# Nanobody substitutions against a 4-hydroxybenzoyl-CoA thioesterase

The target was a 4-hydroxybenzoyl-CoA thioesterase (thioesterase superfamily) from Alphaproteobacteria.

Target sequence: MPRHLHPIRVYYEDTDAGGIVYHSCYLNFAERARTEMVRDLGISQQSLLQEGTAFAVRRAVVDFLRPARLDDLLTVETELCSVGGASLDLAQTIRRNDDGTELVRIEVRLGYITLSGRPTRLPAAMRDLFGTWISERQ

Starting nanobody (VHH), numbered sequentially: QVQLQESGGGLVQAGGSLRLSCKASGITLSSYDTTWYRQAPGKERELVALIFRDGNTKTVDSVKGRFTISRDNVQNTVYLEMNNLKPEDTAVYYCNAFTNSGEDDYWGQGTQVTVSS

Modelled complex:
């Protein structure tokens, strides 16, 4: 199960005055997908916060290839590429469902941090759990 | 003083069942996430199953449908129910309790499971 799929419907609130999805909304769609991937793995972000840790985006590289429009049905595809001692590297692709067109490509590095913003290490069991979702080459 | 004590291992024929127990003292397991690991001779230790403090569970694909992790809060014990055992399940099984910060990370001494063909 190396690739997680998360559906998004484009609503009016996601669109700009020009009738297309505002570029920052794609980052929000991607964040929702990462949140659901982590939830499906069983990790509670609320429990992390209660113990003084969180995941935070440390770097994102975004290619905006084609626009999405009102009422489009999209899929955010999330693949966990690597697990470090205090970080996760992910690849996310946002596709339009009706024709499979790749709209946005995102490379994300998440850091595991204390609430003061300093890097902290993932517990061994958490790293191992993420490791079960690492993509395998064909 | 925190202690995790595994029990319930032993020798069993292929297709058989065992239930492992991890009894804790010095901590309350419902406040921790608890994991079963195993280590076969010559192999690295590997995750088998995890029960989160909220009761949600995960098992790895190699044992899905055969192993079930559970927790009894009254007995302060986490179980691993192992059914339809195979020779490749032969390993020392370890219990681990941990917190998200990594501040607490407790391990038992392990219990041997041997599955004969």
């Amino acid at each position: 199960m190396p690739r997680h799929l998360h559906p998004i419907r484009v609503y009016y609130e996601d669109t700009d005055a020009g009738g297309i999805v505002y570029h920052s909304c794609y980052l929000n769609f991607a964040e929702r997908a990462r949140t659901e991937m982590v939830r499906d793995l069983g990790i509670s972000q609320q429990s992390l916060l209660q113990e003084g840790t969180a995941f935070a985006v440390r770097r994102a590289v975004v290619d905006f290839l084609r626009p999405a429009r009102l009422d489009d049905l999209l899929t955010v595809e999330t693949e966990l590429c690597s697990v470090g001692g205090a970080s996760l590297d992910l690849a996310q692709t946002i596709r339009r469902n009706d024709d499979g067109t790749e709209l946005v490509r995102i490379e994300v590095r998440l850091g595991y941090i204390t609430l003061s913003g300093r890097p902290t290490r993932l517990p061994a069991a958490m790293r191992d759990l993420f490791g079960t979702w690492i993509s395998e080459r064909q | 003083q925190v202690q995790l004590q595994e029990s319930g291992g032993g020798l069993v024929q292929a297709g058989g069942s065992l239930r492992l127990s991890c009894k804790a003292s010095g901590i309350t397991l419902s406040s921790y996430d608890t994991t079963w690991y195993r280590q076969a001779p010559g192999k690295e230790r590997e995750l088998v199953a995890l029960i989160f403090r909220d009761g949600n569970t995960k098992t790895v694909d190699s044992v899905k449908g055969r192993f079930t992790i559970s927790r009894d809060n009254v007995q302060n014990t986490v179980y691993l129910e192992m059914n339809n055992l195979k020779p490749e399940d032969t390993a020392v099984y370890y219990c681990n309790a941990f917190t998200n910060s990594g501040e607490d990370d407790y391990w038992g001494q392990g219990t041997q499971v041997t599955v004969s063909s």

All structures and binding outcomes here were computed from models of the complex, not measured.

## CDR3 and the target's nonpolar side chains

The first variant carried Asn100→Phe in the binder's CDR3. Asn100 had hydrogen-bonded to the backbone of target Ser47 and rested against Leu48 and Glu51. The substitution was predicted to improve binding, and this variant became the reference, the best design so far and the basis for further changes. The ring gave up the Ser47 bond but added contact with target Ile43 and Met126, while backbone bonds to Glu51 and Tyr112 persisted. Covering more nonpolar surface probably outweighed the lost bond.

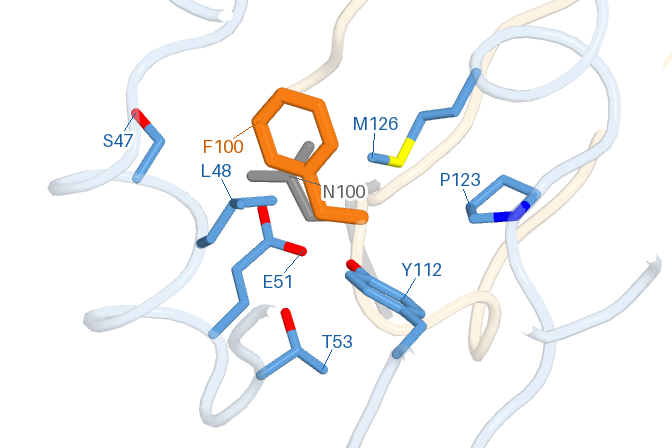
Asn100→Phe, with the old side chain in gray, the new one in orange, and target residues including Leu48, Glu51 and Met126 in blue. Only one of the repeated predictions is pictured each time, with dashes for its possible hydrogen bonds; only those that persist from model to model count as bonds in the text.

Phe98→Trp enlarged a binder ring that lay against target Pro123 and Ala125. The modelled complex bound more tightly than the reference, and Trp98 was kept. The indole retained both contacts and also reached target Met126, likely extending the hydrophobic patch shared with binder Phe100.

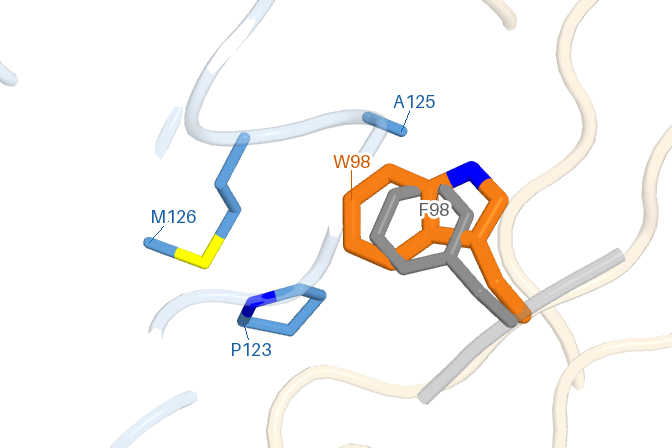
Phe98→Trp beside target Pro123, Ala125 and Met126.

## CDR2 and the target surface around Asp40

Lys58→Asp reversed the charge of a binder residue that had hydrogen-bonded to the backbone of target Asp40 and touched Leu41. In this binder, the substitution was predicted to impair binding severely, and it was dropped. The variant could not be placed reliably on the target. A short carboxylate cannot replace lysine as a hydrogen-bond donor, and it may also have been repelled by Asp40.

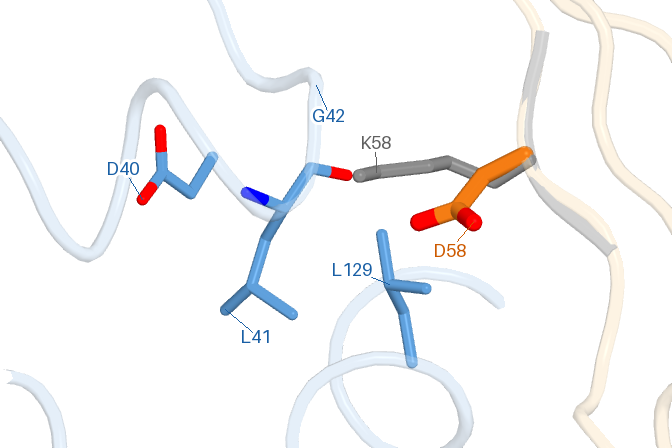
Lys58→Asp, laid onto the earlier design's pose, near target Asp40, Leu41 and Leu129.

Leu50→Trp/Lys58→Val replaced the same lysine together with a binder leucine that only grazed target Leu129. Per the model, the pair probably impaired recognition, so the reference stood. Trp50 reached target Ile43, Ala125, Met126 and Leu129, whereas Val58 lost the Asp40 bond and made only faint contact. Either that loss or crowding by the indole could have outweighed the added packing.

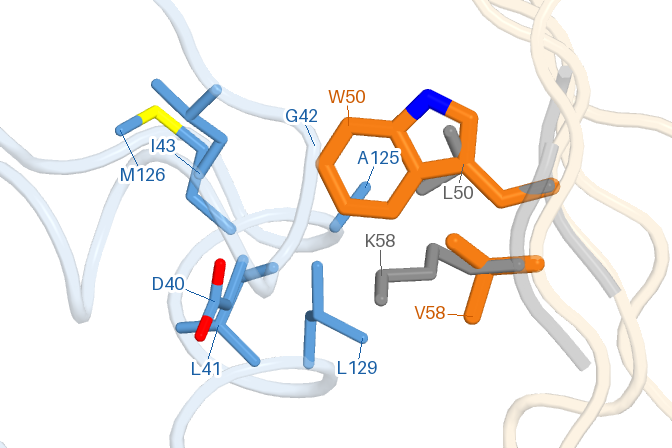
Leu50→Trp/Lys58→Val with target Asp40, Ile43, Met126 and Leu129.

Arg53→Tyr/Asn56→Phe put two rings into CDR2, where Arg53 had formed a salt bridge with target Glu51 and Asn56 had brushed Gly42. The pair weakened predicted binding and was set aside. Tyr53 hydrogen-bonded to target Ser47, Phe56 lay on Gly42, and binder Val60 gained contact with target Thr132. These gains may not have repaid the lost salt bridge, although neither substitution was tried alone.

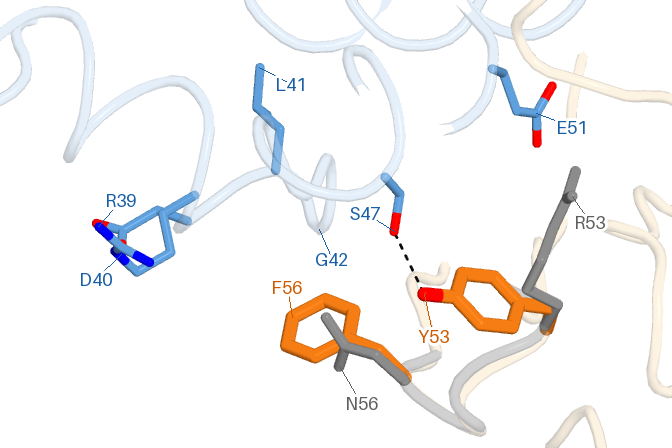
Arg53→Tyr/Asn56→Phe near target Gly42, Ser47 and Glu51.

## Contacts across the three CDRs

Phe52→Tyr/Phe100→Tyr added a hydroxyl to each of two binder rings. Phe52 had covered target Gly42 and Ile43, and Phe100 the patch around Leu48 and Met126. The variant was computed to bind about as tightly as the reference and was not adopted. Both rings kept their contacts, and Tyr52 added a hydrogen bond to the backbone of target Leu41. That bond perhaps only offset the cost of taking hydroxyls out of water.

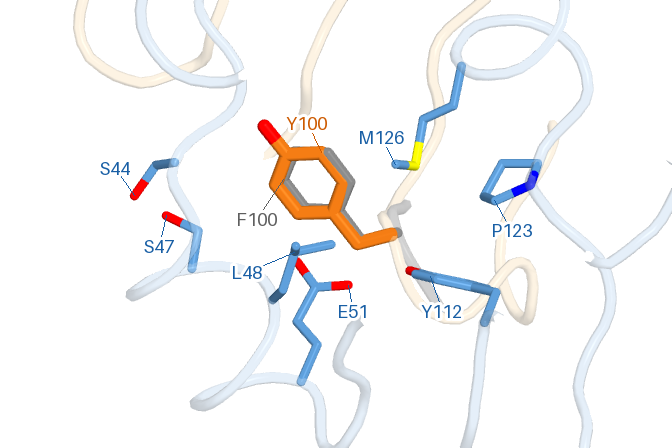
Phe100→Tyr among target Ser47, Leu48, Glu51 and Met126.

Thr35→Trp/Ser101→His changed a CDR1 threonine in light contact with target Ala125 and a CDR3 serine whose backbone bonded to target Glu51. Introduced together, they were predicted to impair binding greatly and were discarded. No dependable arrangement of the complex emerged. Tryptophan may have been too bulky for the space beside Ala125, but His101 could also have contributed.

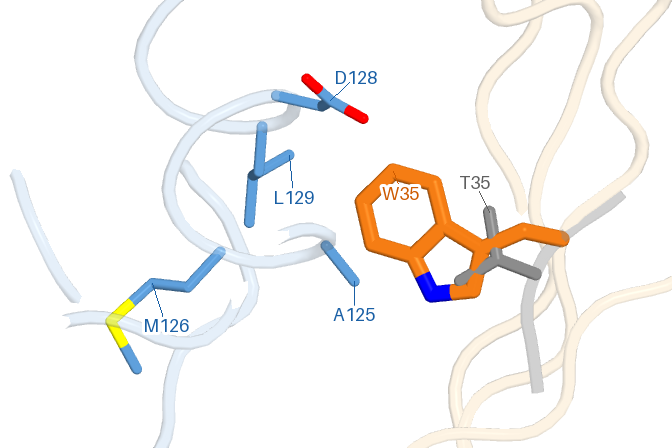
Thr35→Trp near target Ala125, Met126, Asp128 and Leu129.

Asn56→Tyr/Lys58→His replaced the binder asparagine that skimmed target Gly42 and the lysine that bonded to the Asp40 backbone. The model indicated that the pair probably enhanced recognition, and it entered the reference. Tyr56 now made the Asp40 bond and lay against target Leu41 and Gly42, while His58 met Leu129. Binder Phe52 and Val60 gained contact with target Leu129 and Thr132, respectively, and the backbone of binder Asp61 bonded to target Glu136. Handing the Asp40 bond to a ring that also packed plausibly made the lysine dispensable, though the credit belongs to the pair.

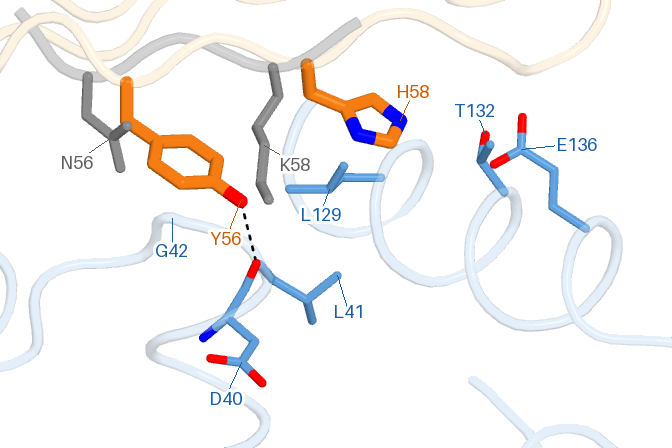
Asn56→Tyr/Lys58→His with target Asp40, Leu41, Gly42 and Leu129.

Thr35→Met, on its own, lengthened the binder side chain at the edge of target Ala125. It sharply weakened predicted binding, so Thr35 stayed. Met35 pressed against Ala125 and binder Leu50 against target Leu129, but binder Asp61 lost its contacts with target Glu136. As with tryptophan, the extra bulk may have shifted how the nanobody sat.

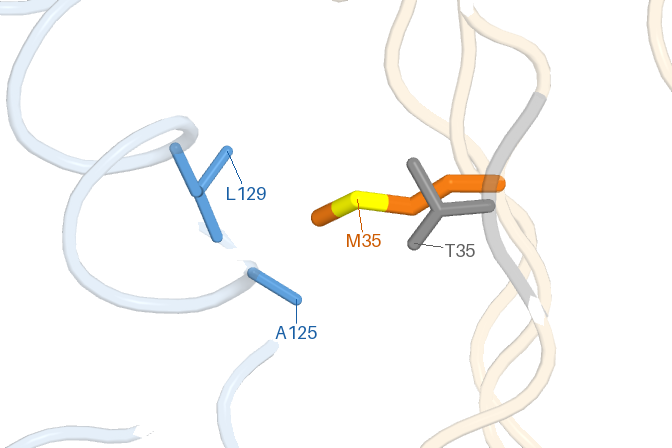
Thr35→Met beside target Ala125 and Leu129.

## Around target Glu51

Thr99→Asn altered a CDR3 residue that leaned on target Glu51. The modelled complex was about as tight as the reference, which remained unchanged. Asn99 made only glancing contact with target Glu51 and Pro123, suggesting that the threonine's packing had contributed little.

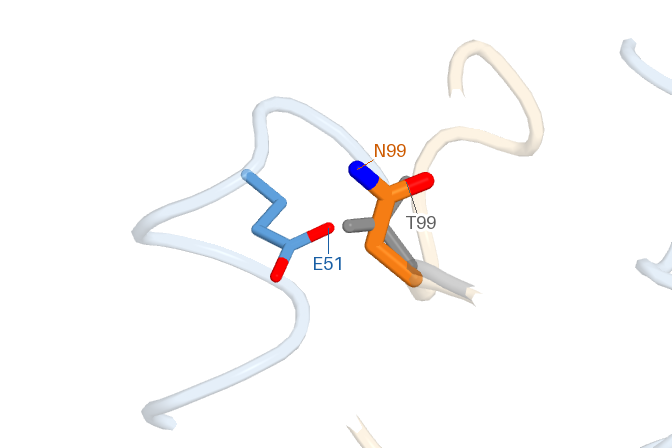
Thr99→Asn next to target Glu51.

Asp33→His changed a CDR1 residue that had no lasting contact with the target. In this binder it improved predicted binding and was carried forward. His33 hydrogen-bonded to target Glu51, while the backbone of binder Ser101 lost its bond to that residue. The substitution probably helped both by supplying a donor and by removing a negative charge near the glutamate.

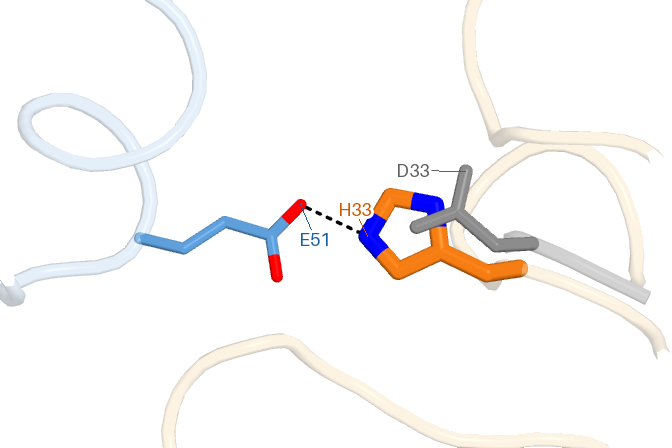
Asp33→His and target Glu51.

Thr99→Val removed the hydroxyl from a binder residue that by now only brushed target Glu51 and Pro123. According to the model, recognition was probably left intact, and Thr99 was retained. Valine made the same faint contacts. Together with the asparagine result, this suggested that polarity mattered little here.

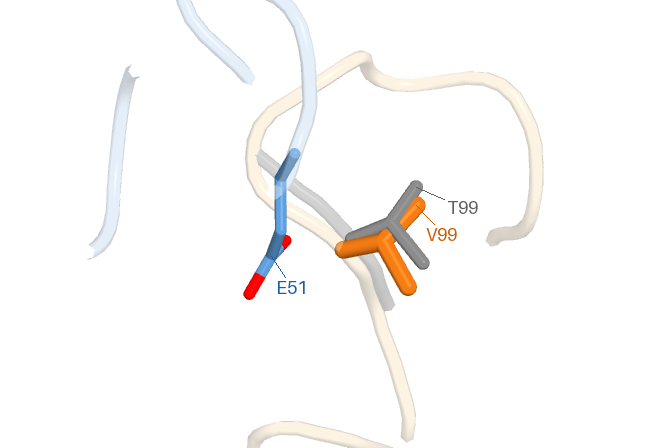
Thr99→Val near target Glu51.

## Target Leu129 and the surface facing the CDR3 tip

Leu50→Phe placed a ring where the binder's leucine had just reached target Leu129. It had no appreciable effect on predicted binding and was not kept. Phe50 settled against Leu129, but binder His58 lost its contact with that residue, so one interaction apparently replaced another.

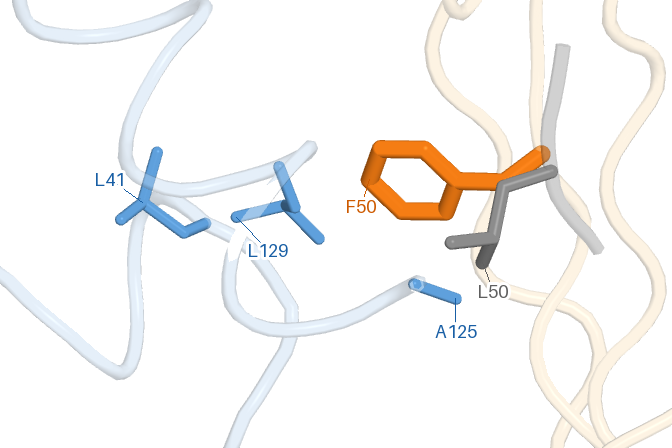
Leu50→Phe with target Leu41, Ala125 and Leu129.

Ser101→Ile enlarged a binder residue lying loosely near target Glu51, Thr53, Tyr112 and Thr120. The variant was expected to bind about as tightly as the reference, and Ser101 stayed. Isoleucine made firmer contact with Thr53, perhaps too small or exposed a patch to matter.

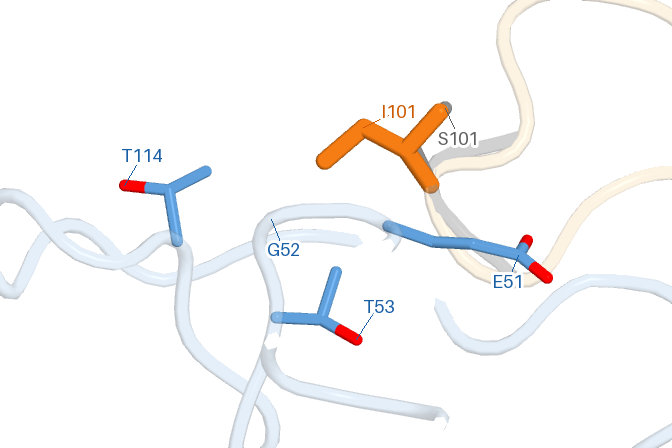
Ser101→Ile beside target Glu51, Gly52, Thr53 and Thr114.

His58→Met exchanged the binder ring resting on target Leu129 for a flexible chain. When introduced, it left predicted binding essentially unchanged and was not adopted. Met58 also contacted Leu129, although binder Phe52 lost its packing there and binder Tyr56 lost its packing on target Leu41. With Tyr56 present, position 58 seemed not to need histidine specifically.

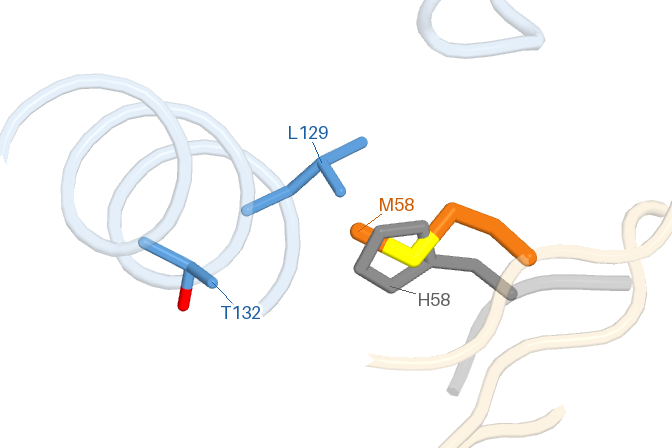
His58→Met near target Leu129 and Thr132.

Phe100→Ile/Ser101→Phe moved the ring one place along CDR3. Phe100 had contacted target Ile43, Ser47, Leu48, Glu51 and Met126, while Ser101 had only marginal contacts. Per the model, the pair probably impaired recognition severely, and it was rejected. The variant had no well-defined binding mode, so there were no contacts to interpret. Losing the ring at 100 is a plausible cause, but a clash from Phe101 could not be excluded.

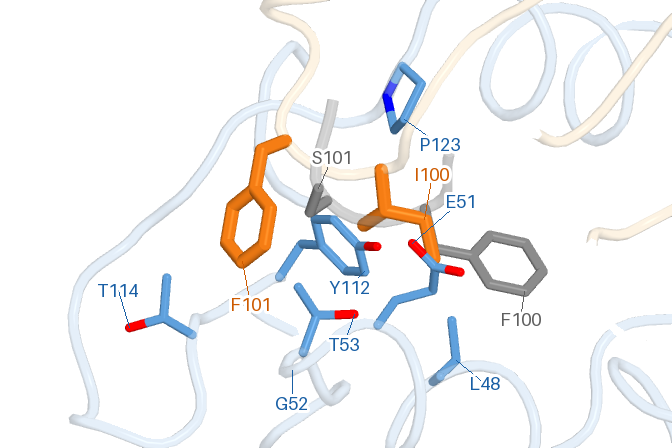
Phe100→Ile/Ser101→Phe with target Leu48, Glu51, Thr53 and Tyr112.

## The whole interface

The best design carried Asp33→His/Asn56→Tyr/Lys58→His/Phe98→Trp/Asn100→Phe. It was predicted to bind far better than the starting nanobody, and its interface was modelled with confidence.

Final sequence: QVQLQESGGGLVQAGGSLRLSCKASGITLSSYHTTWYRQAPGKERELVALIFRDGYTHTVDSVKGRFTISRDNVQNTVYLEMNNLKPEDTAVYYCNAWTFSGEDDYWGQGTQVTVSS

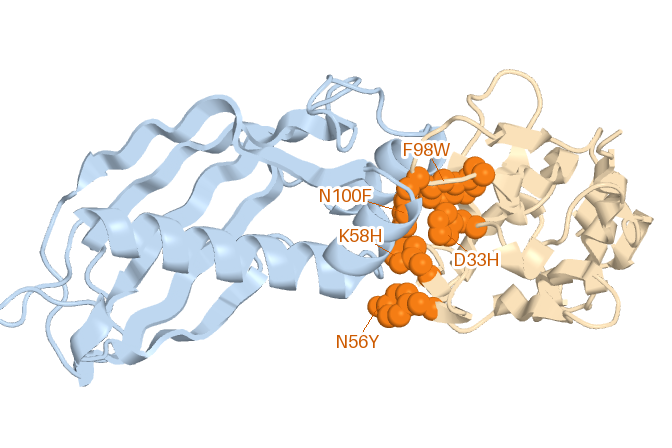
The final complex, with the target in pale blue, the binder in pale orange, and side chains that differ from the start as orange spheres.

The predictions favored aromatic side chains over this target's nonpolar surface: tryptophan at binder position 98 against target Pro123, Ala125 and Met126, and phenylalanine at 100 against Ile43, Leu48 and Met126. Binder Phe52 covered target Gly42, Ile43 and Leu129, and tyrosines at 52 and 100 were tolerated together. Framework Tyr37 and Leu47 met target Asp128, and Val60 met Thr132, but these three were never varied.

The favored designs also gave partners to two polar sites. The backbone of target Asp40 took a hydrogen bond from binder Tyr56, with histidine or methionine at 58 against target Leu129. Target Glu51 took a hydrogen bond from binder His33 and a salt bridge from Arg53.

The models argued against an acidic residue at binder position 33 or 58 and against bulk at 35. Less certainly, since the evidence came from paired substitutions, they disfavored giving up Arg53 or moving the ring from 100 to 101. The single substitutions at 50, 99 and 101 brought no predicted gain, even where they made a new contact.